User: What surface does this nanobody cover on its target, the [ribosomal protein bS18]-alanine N-acetyltransferase from Lachnospiraceae?

Target: MPNDFEIKGMSEHDIPEVLMLERESFGKMAWSSRDFESAVNSSYDYPFVIHEDSHVTGYSVLRVLAPEAEVEDICVSSDMRKQGIGECLLNHMISIARENGAENIYLEVRSKNEAAIGLYRKTGFQDSYVRKAYYRDPVDDAVIMVLKL

Starting nanobody: QVQLVESGGSLVQPGGSLRLSCAASGRTDGINAWGWFRQAPGKEREFVAAIRWRRGITNYADSAKGRFTLSRDNTKNTVYLQMNSLKPDDTAVYYCAATVTLLDGDLPEFESYWGQGTQVTVSS

Computed backbone of the complex, before any changes:
């Protein structure tokens, strides 16, 4: 694509559209409206969005409690996958975490989510360990991945 | 700072049920995980159950699986531990714990806030 994606801080105005994508992607495991509101208003959280044609196409939430950070959520609309939005959000979160004193970034991901794991490995995350039967609907293991900064 | 207050501990007969509550106040927007630990007389404190706050993923110690259910109510900043099929071995002081720090590895290392505990006694 010829355009760089513009990443902005998520605002409360973005939340209704973010929730639609969140529910579509995560079902019963979706964050609630209050969870996103708390992220927008928290001094620990860095919630981001990308818009395309005035619509949310990707979003993420980074938590930084230096020296640790966590990718709490990252999602790309199904229409816009494989166009680099996920990598763009992830690289931005890595930069923000580093700027704010993080030495490690953690994330949890379904073991069967090969696309996400591939992206995380490409970005420098490494497998740390596995939590058996951690996720539901369907049951799946969690892979804990760590990026050392 | 976060303050945690447990309630619901009592004396119950074997096979009985009990529901523990833990209410949080203060700066609760930073809570990453909430959980329950317990300590029987003369034993080390042990993990019972925890919930990752925003995603709602729960984890249970082997001794609790299938008998205990952890749930949350975001509107009240409260977690509940529903305990069914109680056994004398479940007798302990139950502690609520919460952390704002990110955890590497297993959930049980809560390093931020602890409640004062609530006594559960399962009579023989």
């Amino acid at each position: 694509m010829p355009n760089d994606f513009e990443i902005k801080g998520m605002s409360e105005h973005d939340i209704p559209e973010v929730l639609m994508l969140e529910r579509e992607s995560f079902g019963k495991m979706a964050w609630s409206s209050r969870d996103f509101e708390s992220a927008v208003n928290s001094s620990y959280d860095y919630p981001f969005v990308i818009h395309e044609d005035s619509h949310v196409t990707g979003y993420s939430v980074l938590r930084v409690l230096a020296p640790e950070a966590e990718v709490e959520d990252i999602c790309v609309s199904s229409d816009m996958r494989k166009q680099g939005i996920g990598e763009c959000l992830l690289n931005h979160m890595i930069s923000i975490a580093r700027e704010n004193g993080a030495e490690n970034i953690y994330l949890e991901v379904r073991s069967k989510n090969e696309a996400a794991i591939g992206l995380y490995r490409k970005t420098g995350f490494q497998d740390s360990y596995v939590r058996k039967a951690y996720y539901r609907d369907p049951v799946d293991d969690a892979v804990i991945m760590v990026l050392k900064l | 700072q976060v303050q945690l207050v447990e309630s619901g501990g009592s004396l119950v007969q074997p096979g009985g049920s009990l529901r523990l509550s833990c209410a949080a106040s203060g700066r609760t927007d930073g809570i990453n995980a909430w959980g329950w630990f317990r300590q029987a007389p003369g034993k080390e404190r042990e993990f019972v159950a925890a919930i990752r706050w925003r995603r709602g993923i729960t984890n249970y110690a082997d001794s609790a699986k299938g008998r205990f259910t952890l749930s949350r109510d975001n509107t009240k900043n409260t977690v509940y531990l529903q305990m069914n099929s109680l056994k004398p071995d479940d007798t302990a002081v139950y502690y609520c714990a919460a952390t704002v720090t990110l955890l590497d590895g297993d959930l049980p290392e809560f390093e931020s806030y602890w409640g004062q505990g609530t006594q559960v006694t399962v009579s023989s």

Model: It covers acidic strands carrying the target's E70, E72, D73 and E108, plus nearby helices and loops, with basic R63 and R131 and nonpolar patches around M29, L65 and Y134. Numbering is sequential along each chain, not an antibody scheme. All structures and binding outcomes here are computed predictions, not measurements.

User: What does N32->Y/R54->Q do in the first round?

Model: Computed binding drops sharply, so the parent sequence stays. In CDR2, R54 forms salt bridges with target D45 and E72 and lies against W31, while CDR1's N32 grazes target R63 and E70. The variant cannot be placed reliably; losing the arginine's charge is a plausible cause.

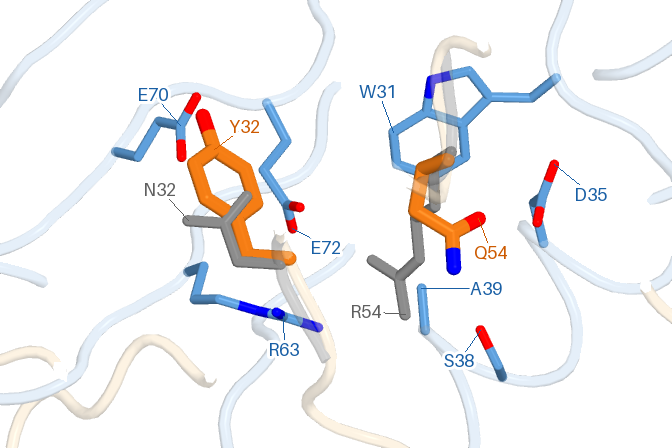
R54->Q/N32->Y is overlaid on the parent pose near target W31, E70 and E72, with old side chains gray, new ones orange and target residues blue. Throughout, dashed lines are the polar contacts of just the one model drawn; the text counts only contacts that most of the models share.

User: And V100->L/D106->Q, in CDR3?

Model: The modelled interaction gets stronger, making this the parent sequence. L100 brushes target Y44 as well as L65, and Q106 rests against target Y129, which the aspartate only skimmed. Binder N32 also gains a hydrogen bond to target E70. Closer packing may explain the gain, though neither substitution is isolated.

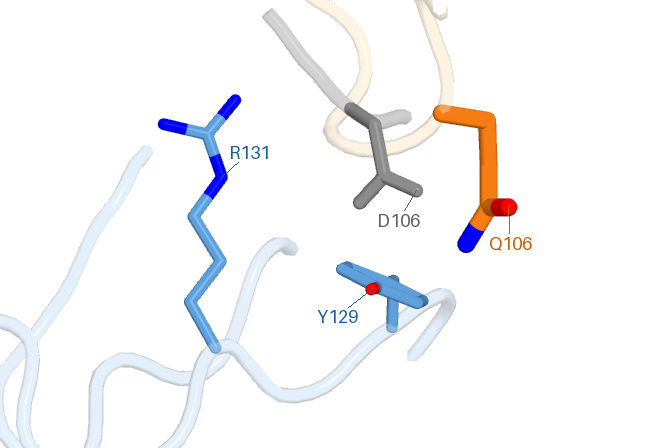
D106->Q is shown with target Y129 and R131.

User: What about R52->I/D104->E?

Model: Predicted binding goes far down, and the pair is dropped. In CDR2, R52's salt bridges to target E70 and E108 give way to isoleucine packing against Y134, probably a poor trade beside those acids. CDR3's residue 104 moves from target Y106 to Y129.

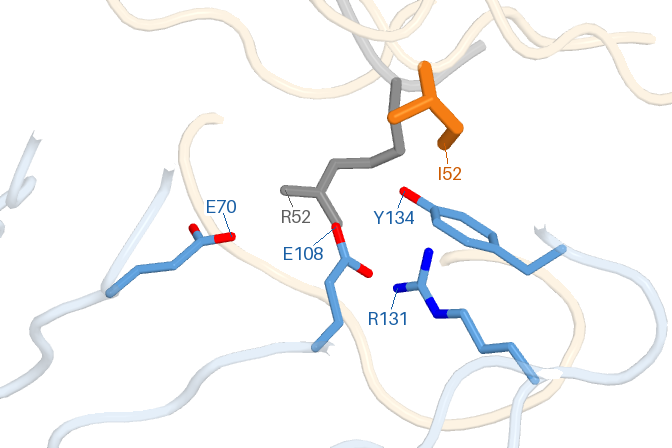
R52->I appears among target E70, E108, R131 and Y134.

User: How does N32->F/G105->N fare?

Model: It weakens the modelled interaction and is not kept. F32 lies against target E70 but cannot donate asparagine's hydrogen bond, which may matter. In CDR3, N105 loses glycine's faint contacts with target Y129, R131 and I144.

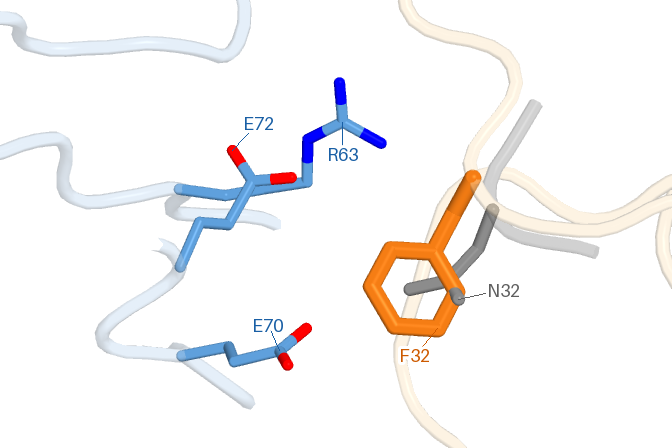
N32->F is drawn with target R63, E70 and E72.

User: What comes of I57->F/G105->F?

Model: Computed binding goes down, leaving the parent sequence in place. CDR2's F57 meets the same target M29, Y134 and Y135 as isoleucine, and F105 only grazes target R131. Binder L103 replaces D104 against target Y106. These contacts don't clearly explain the loss.

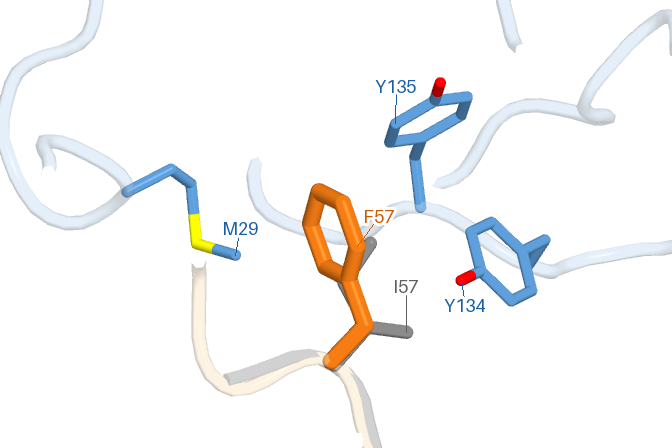
I57->F is shown beside target M29, Y134 and Y135.

User: And I31->V/I57->F?

Model: Again the modelled interaction is weaker, and nothing carries forward. CDR1's residue 31 skims target R63 either way, F57 keeps isoleucine's partners, and binder D29 loses a hydrogen bond to target S42. Both rounds with F57 lose ground, hinting that its ring fits poorly.

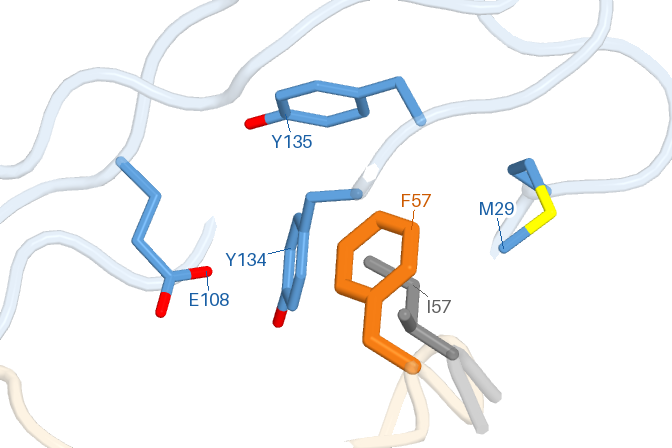
I57->F appears with target M29, E108, Y134 and Y135.

User: What happens with G30->L/R54->E?

Model: Predicted binding falls steeply, so both are discarded. In the parent sequence, CDR1's G30 makes a backbone hydrogen bond with target R63; the variant has no dependable placement. Glutamate at 54 would face target D45 and E72, presumably turning attraction into repulsion.

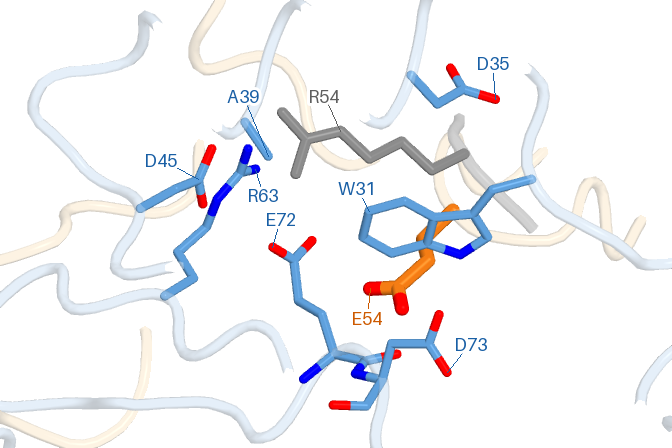
R54->E is overlaid on the parent pose near target W31, D45 and E72.

User: How about G30->D/I57->L?

Model: Computed binding goes up, and this becomes the parent sequence. D30 keeps the backbone bond and adds a salt bridge to target R63, a hydrogen bond to S42 and packing against Y44, which likely outweigh the nearby target D45's like charge. L57 retains isoleucine's partners. The pose shifts: binder L100 engages target R63 and L65, while binder D29 loses its bonds to target S42 and R63.

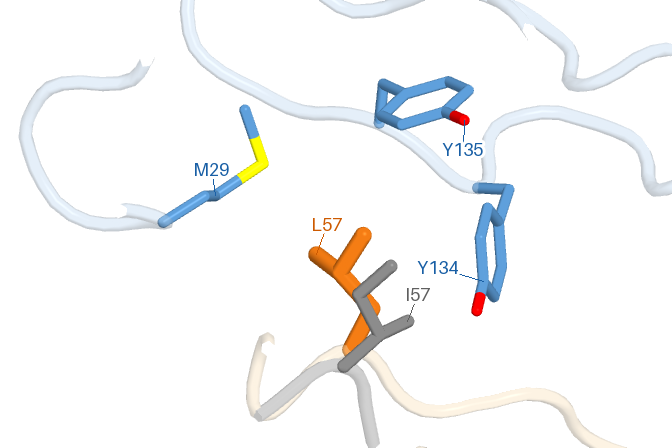
I57->L is drawn with target M29, Y134 and Y135.

User: What does T101->Y/Q106->Y give?

Model: Modelled binding is about level, so the parent sequence stands. In CDR3, Y101 adds target E68 to threonine's L65 contact, but Y106 lets go of target Y129. Gain and loss may cancel.

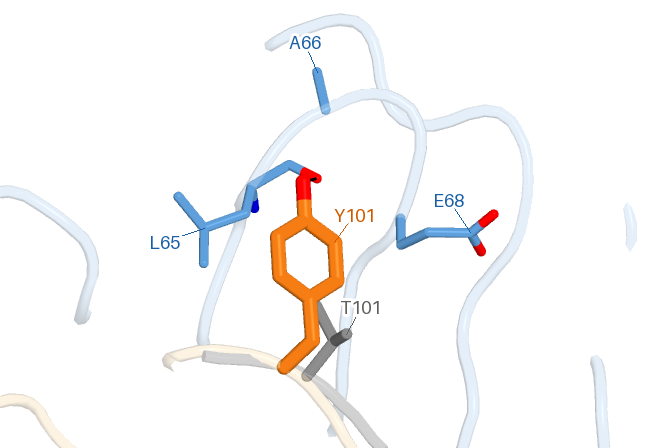
T101->Y is shown with target L65, A66 and E68.

User: And R52->K/R55->V?

Model: The modelled interaction gets weaker, and neither is kept. CDR2's R55 bridges to target E22 and D73 and lies against F26 and W31; valine finds no lasting partner. The nanobody adopts another pose, with K52 leaving target E70 and E108 for the backbone of L19 and E22. A positive charge at 52 apparently cannot hold the pose on its own.

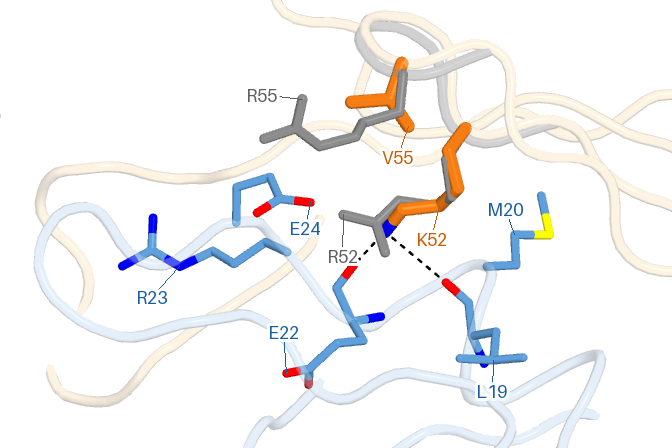
R55->V/R52->K appears near target L19, E22 and R23, with the old binder overlaid on the new pose.

User: What about N32->I/R55->F?

Model: Computed binding plunges, and the parent sequence remains. N32's bond to target E70 and R55's salt bridges vanish. In a different pose, I32 merely brushes target L21, E22 and R23, and F55 skims target E24. Nonpolar bulk seems no substitute for those polar contacts.

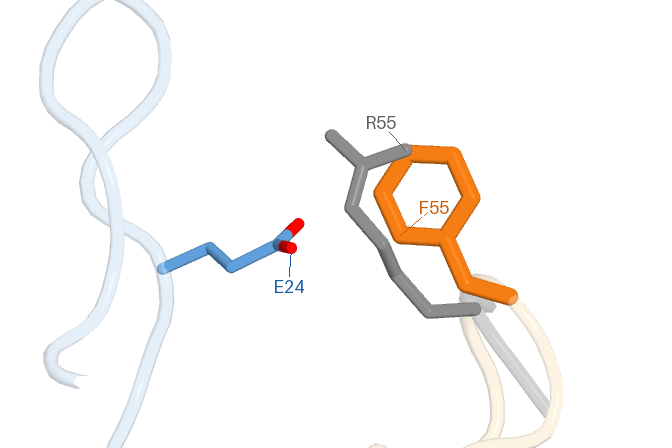
R55->F is shown near target E24, with the old binder overlaid on the new pose.

User: How does R54->W/N59->T do?

Model: A much weaker modelled interaction rules it out. W54 holds none of arginine's contacts, and the nanobody relocates, taking CDR2's residue 59 from target R131 and Y134 to P16 and L19. As with glutamine and glutamate at 54, the missing positive charge is a likely culprit.

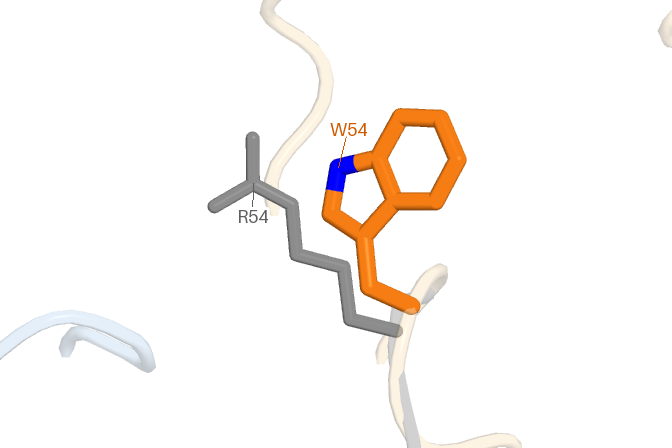
R54->W is shown with the old binder overlaid on the new pose and no target residue near enough to draw.

User: And L57->I/Q106->V?

Model: Predicted binding hardly moves, so the parent sequence is retained. I57 covers the same target M29, Y134 and Y135, and V106 still meets target Y129. This suggests, without isolating it, that D30 mattered more than L57 in their shared round.

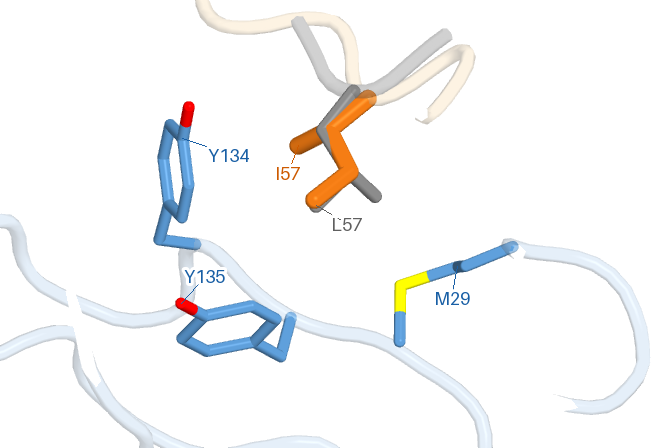
L57->I is drawn beside target M29, Y134 and Y135.

User: What follows from D29->S/L102->M?

Model: Computed binding rises, and both join the parent sequence. CDR3's M102 settles against target E70, which leucine only grazed, perhaps because methionine is longer and more flexible. In CDR1, a backbone hydrogen bond from residue 29 to target S38 fades to light contact. Removing a negative charge near this acidic surface might also help.

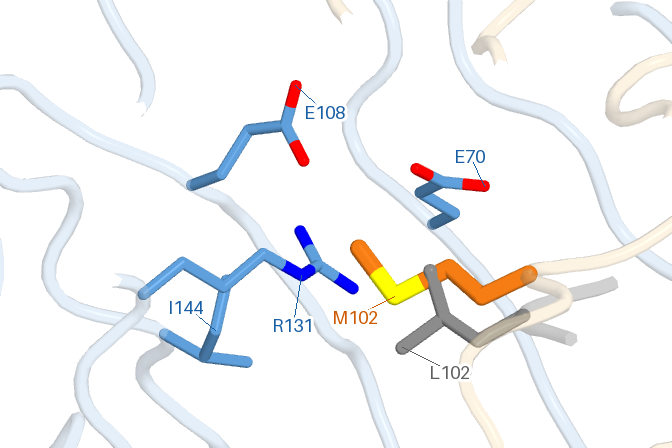
L102->M appears among target E70, E108, R131 and I144.

User: What about N32->E/R52->I?

Model: The modelled interaction becomes far weaker, and the pair is rejected. No trustworthy pose emerges. Isoleucine cannot make R52's salt bridges to target E70 and E108, and glutamate would replace N32's hydrogen bond to that same E70 with probable repulsion.

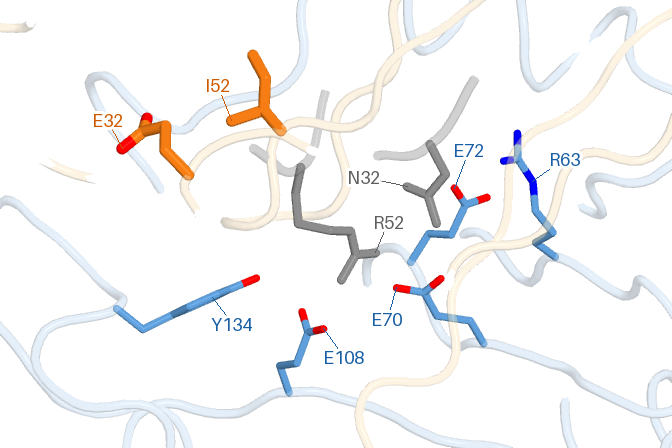
R52->I/N32->E is shown with target R63, E70, E72 and E108.

User: And T101->S/L103->F?

Model: Computed binding is essentially unchanged, so neither is adopted. In CDR3, S101 loosens threonine's contact with target L65, while F103 gains a backbone hydrogen bond to target R131 where leucine had no stable partner. Binder M102 gains packing, but D104 loses its salt bridge to target R131, so the changes may offset each other.

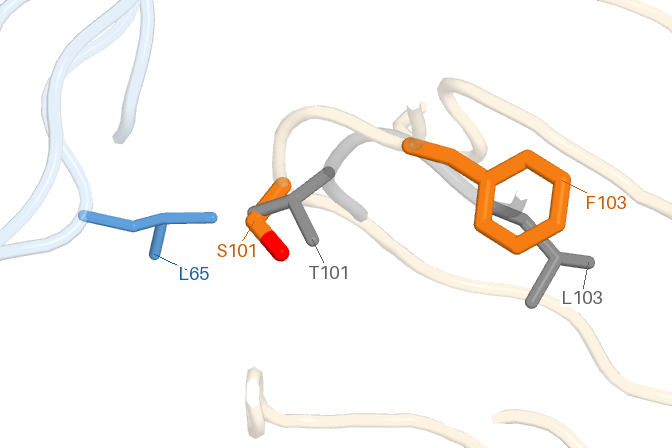
T101->S/L103->F is drawn with target L65.

User: Which design comes out best overall?

Model: The one carrying D29->S/G30->D/I57->L/V100->L/L102->M/D106->Q, with far stronger predicted binding than the start and a confidently modelled interface.

Final nanobody: QVQLVESGGSLVQPGGSLRLSCAASGRTSDINAWGWFRQAPGKEREFVAAIRWRRGLTNYADSAKGRFTLSRDNTKNTVYLQMNSLKPDDTAVYYCAATLTMLDGQLPEFESYWGQGTQVTVSS

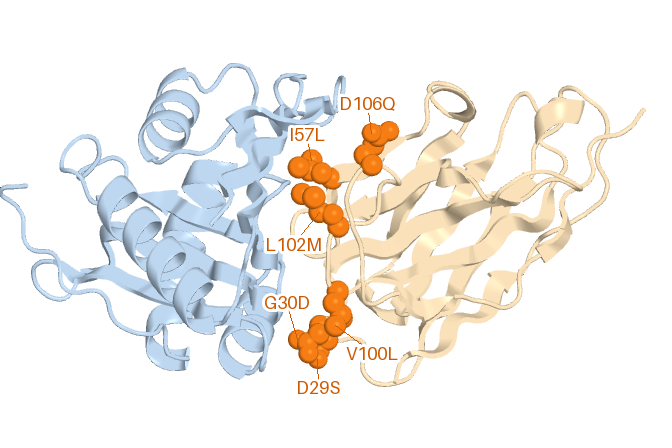
The whole final complex shows the target in pale blue, the binder in pale orange and the substituted side chains as orange spheres.

User: What does this target want from a binder?

Model: The predictions favor arginines in CDR2 facing the target's acids: R52 toward E70 and E108, R54 toward D45 and E72, and R55 toward E22 and D73. In CDR1, they favor aspartate at 30 beside target R63 and asparagine at 32 bonding to target E70.

Around that polar core, they favor leucine or isoleucine at 57 against target M29, Y134 and Y135, leucine at 100 against target Y44 and L65, methionine at 102 against target E70, and a side chain such as glutamine at 106 against target Y129.

They disfavor replacing those arginines, putting bulky, nonpolar or acidic residues at 32, and placing phenylalanine at 57. Because every round pairs substitutions, each single-position preference remains an inference.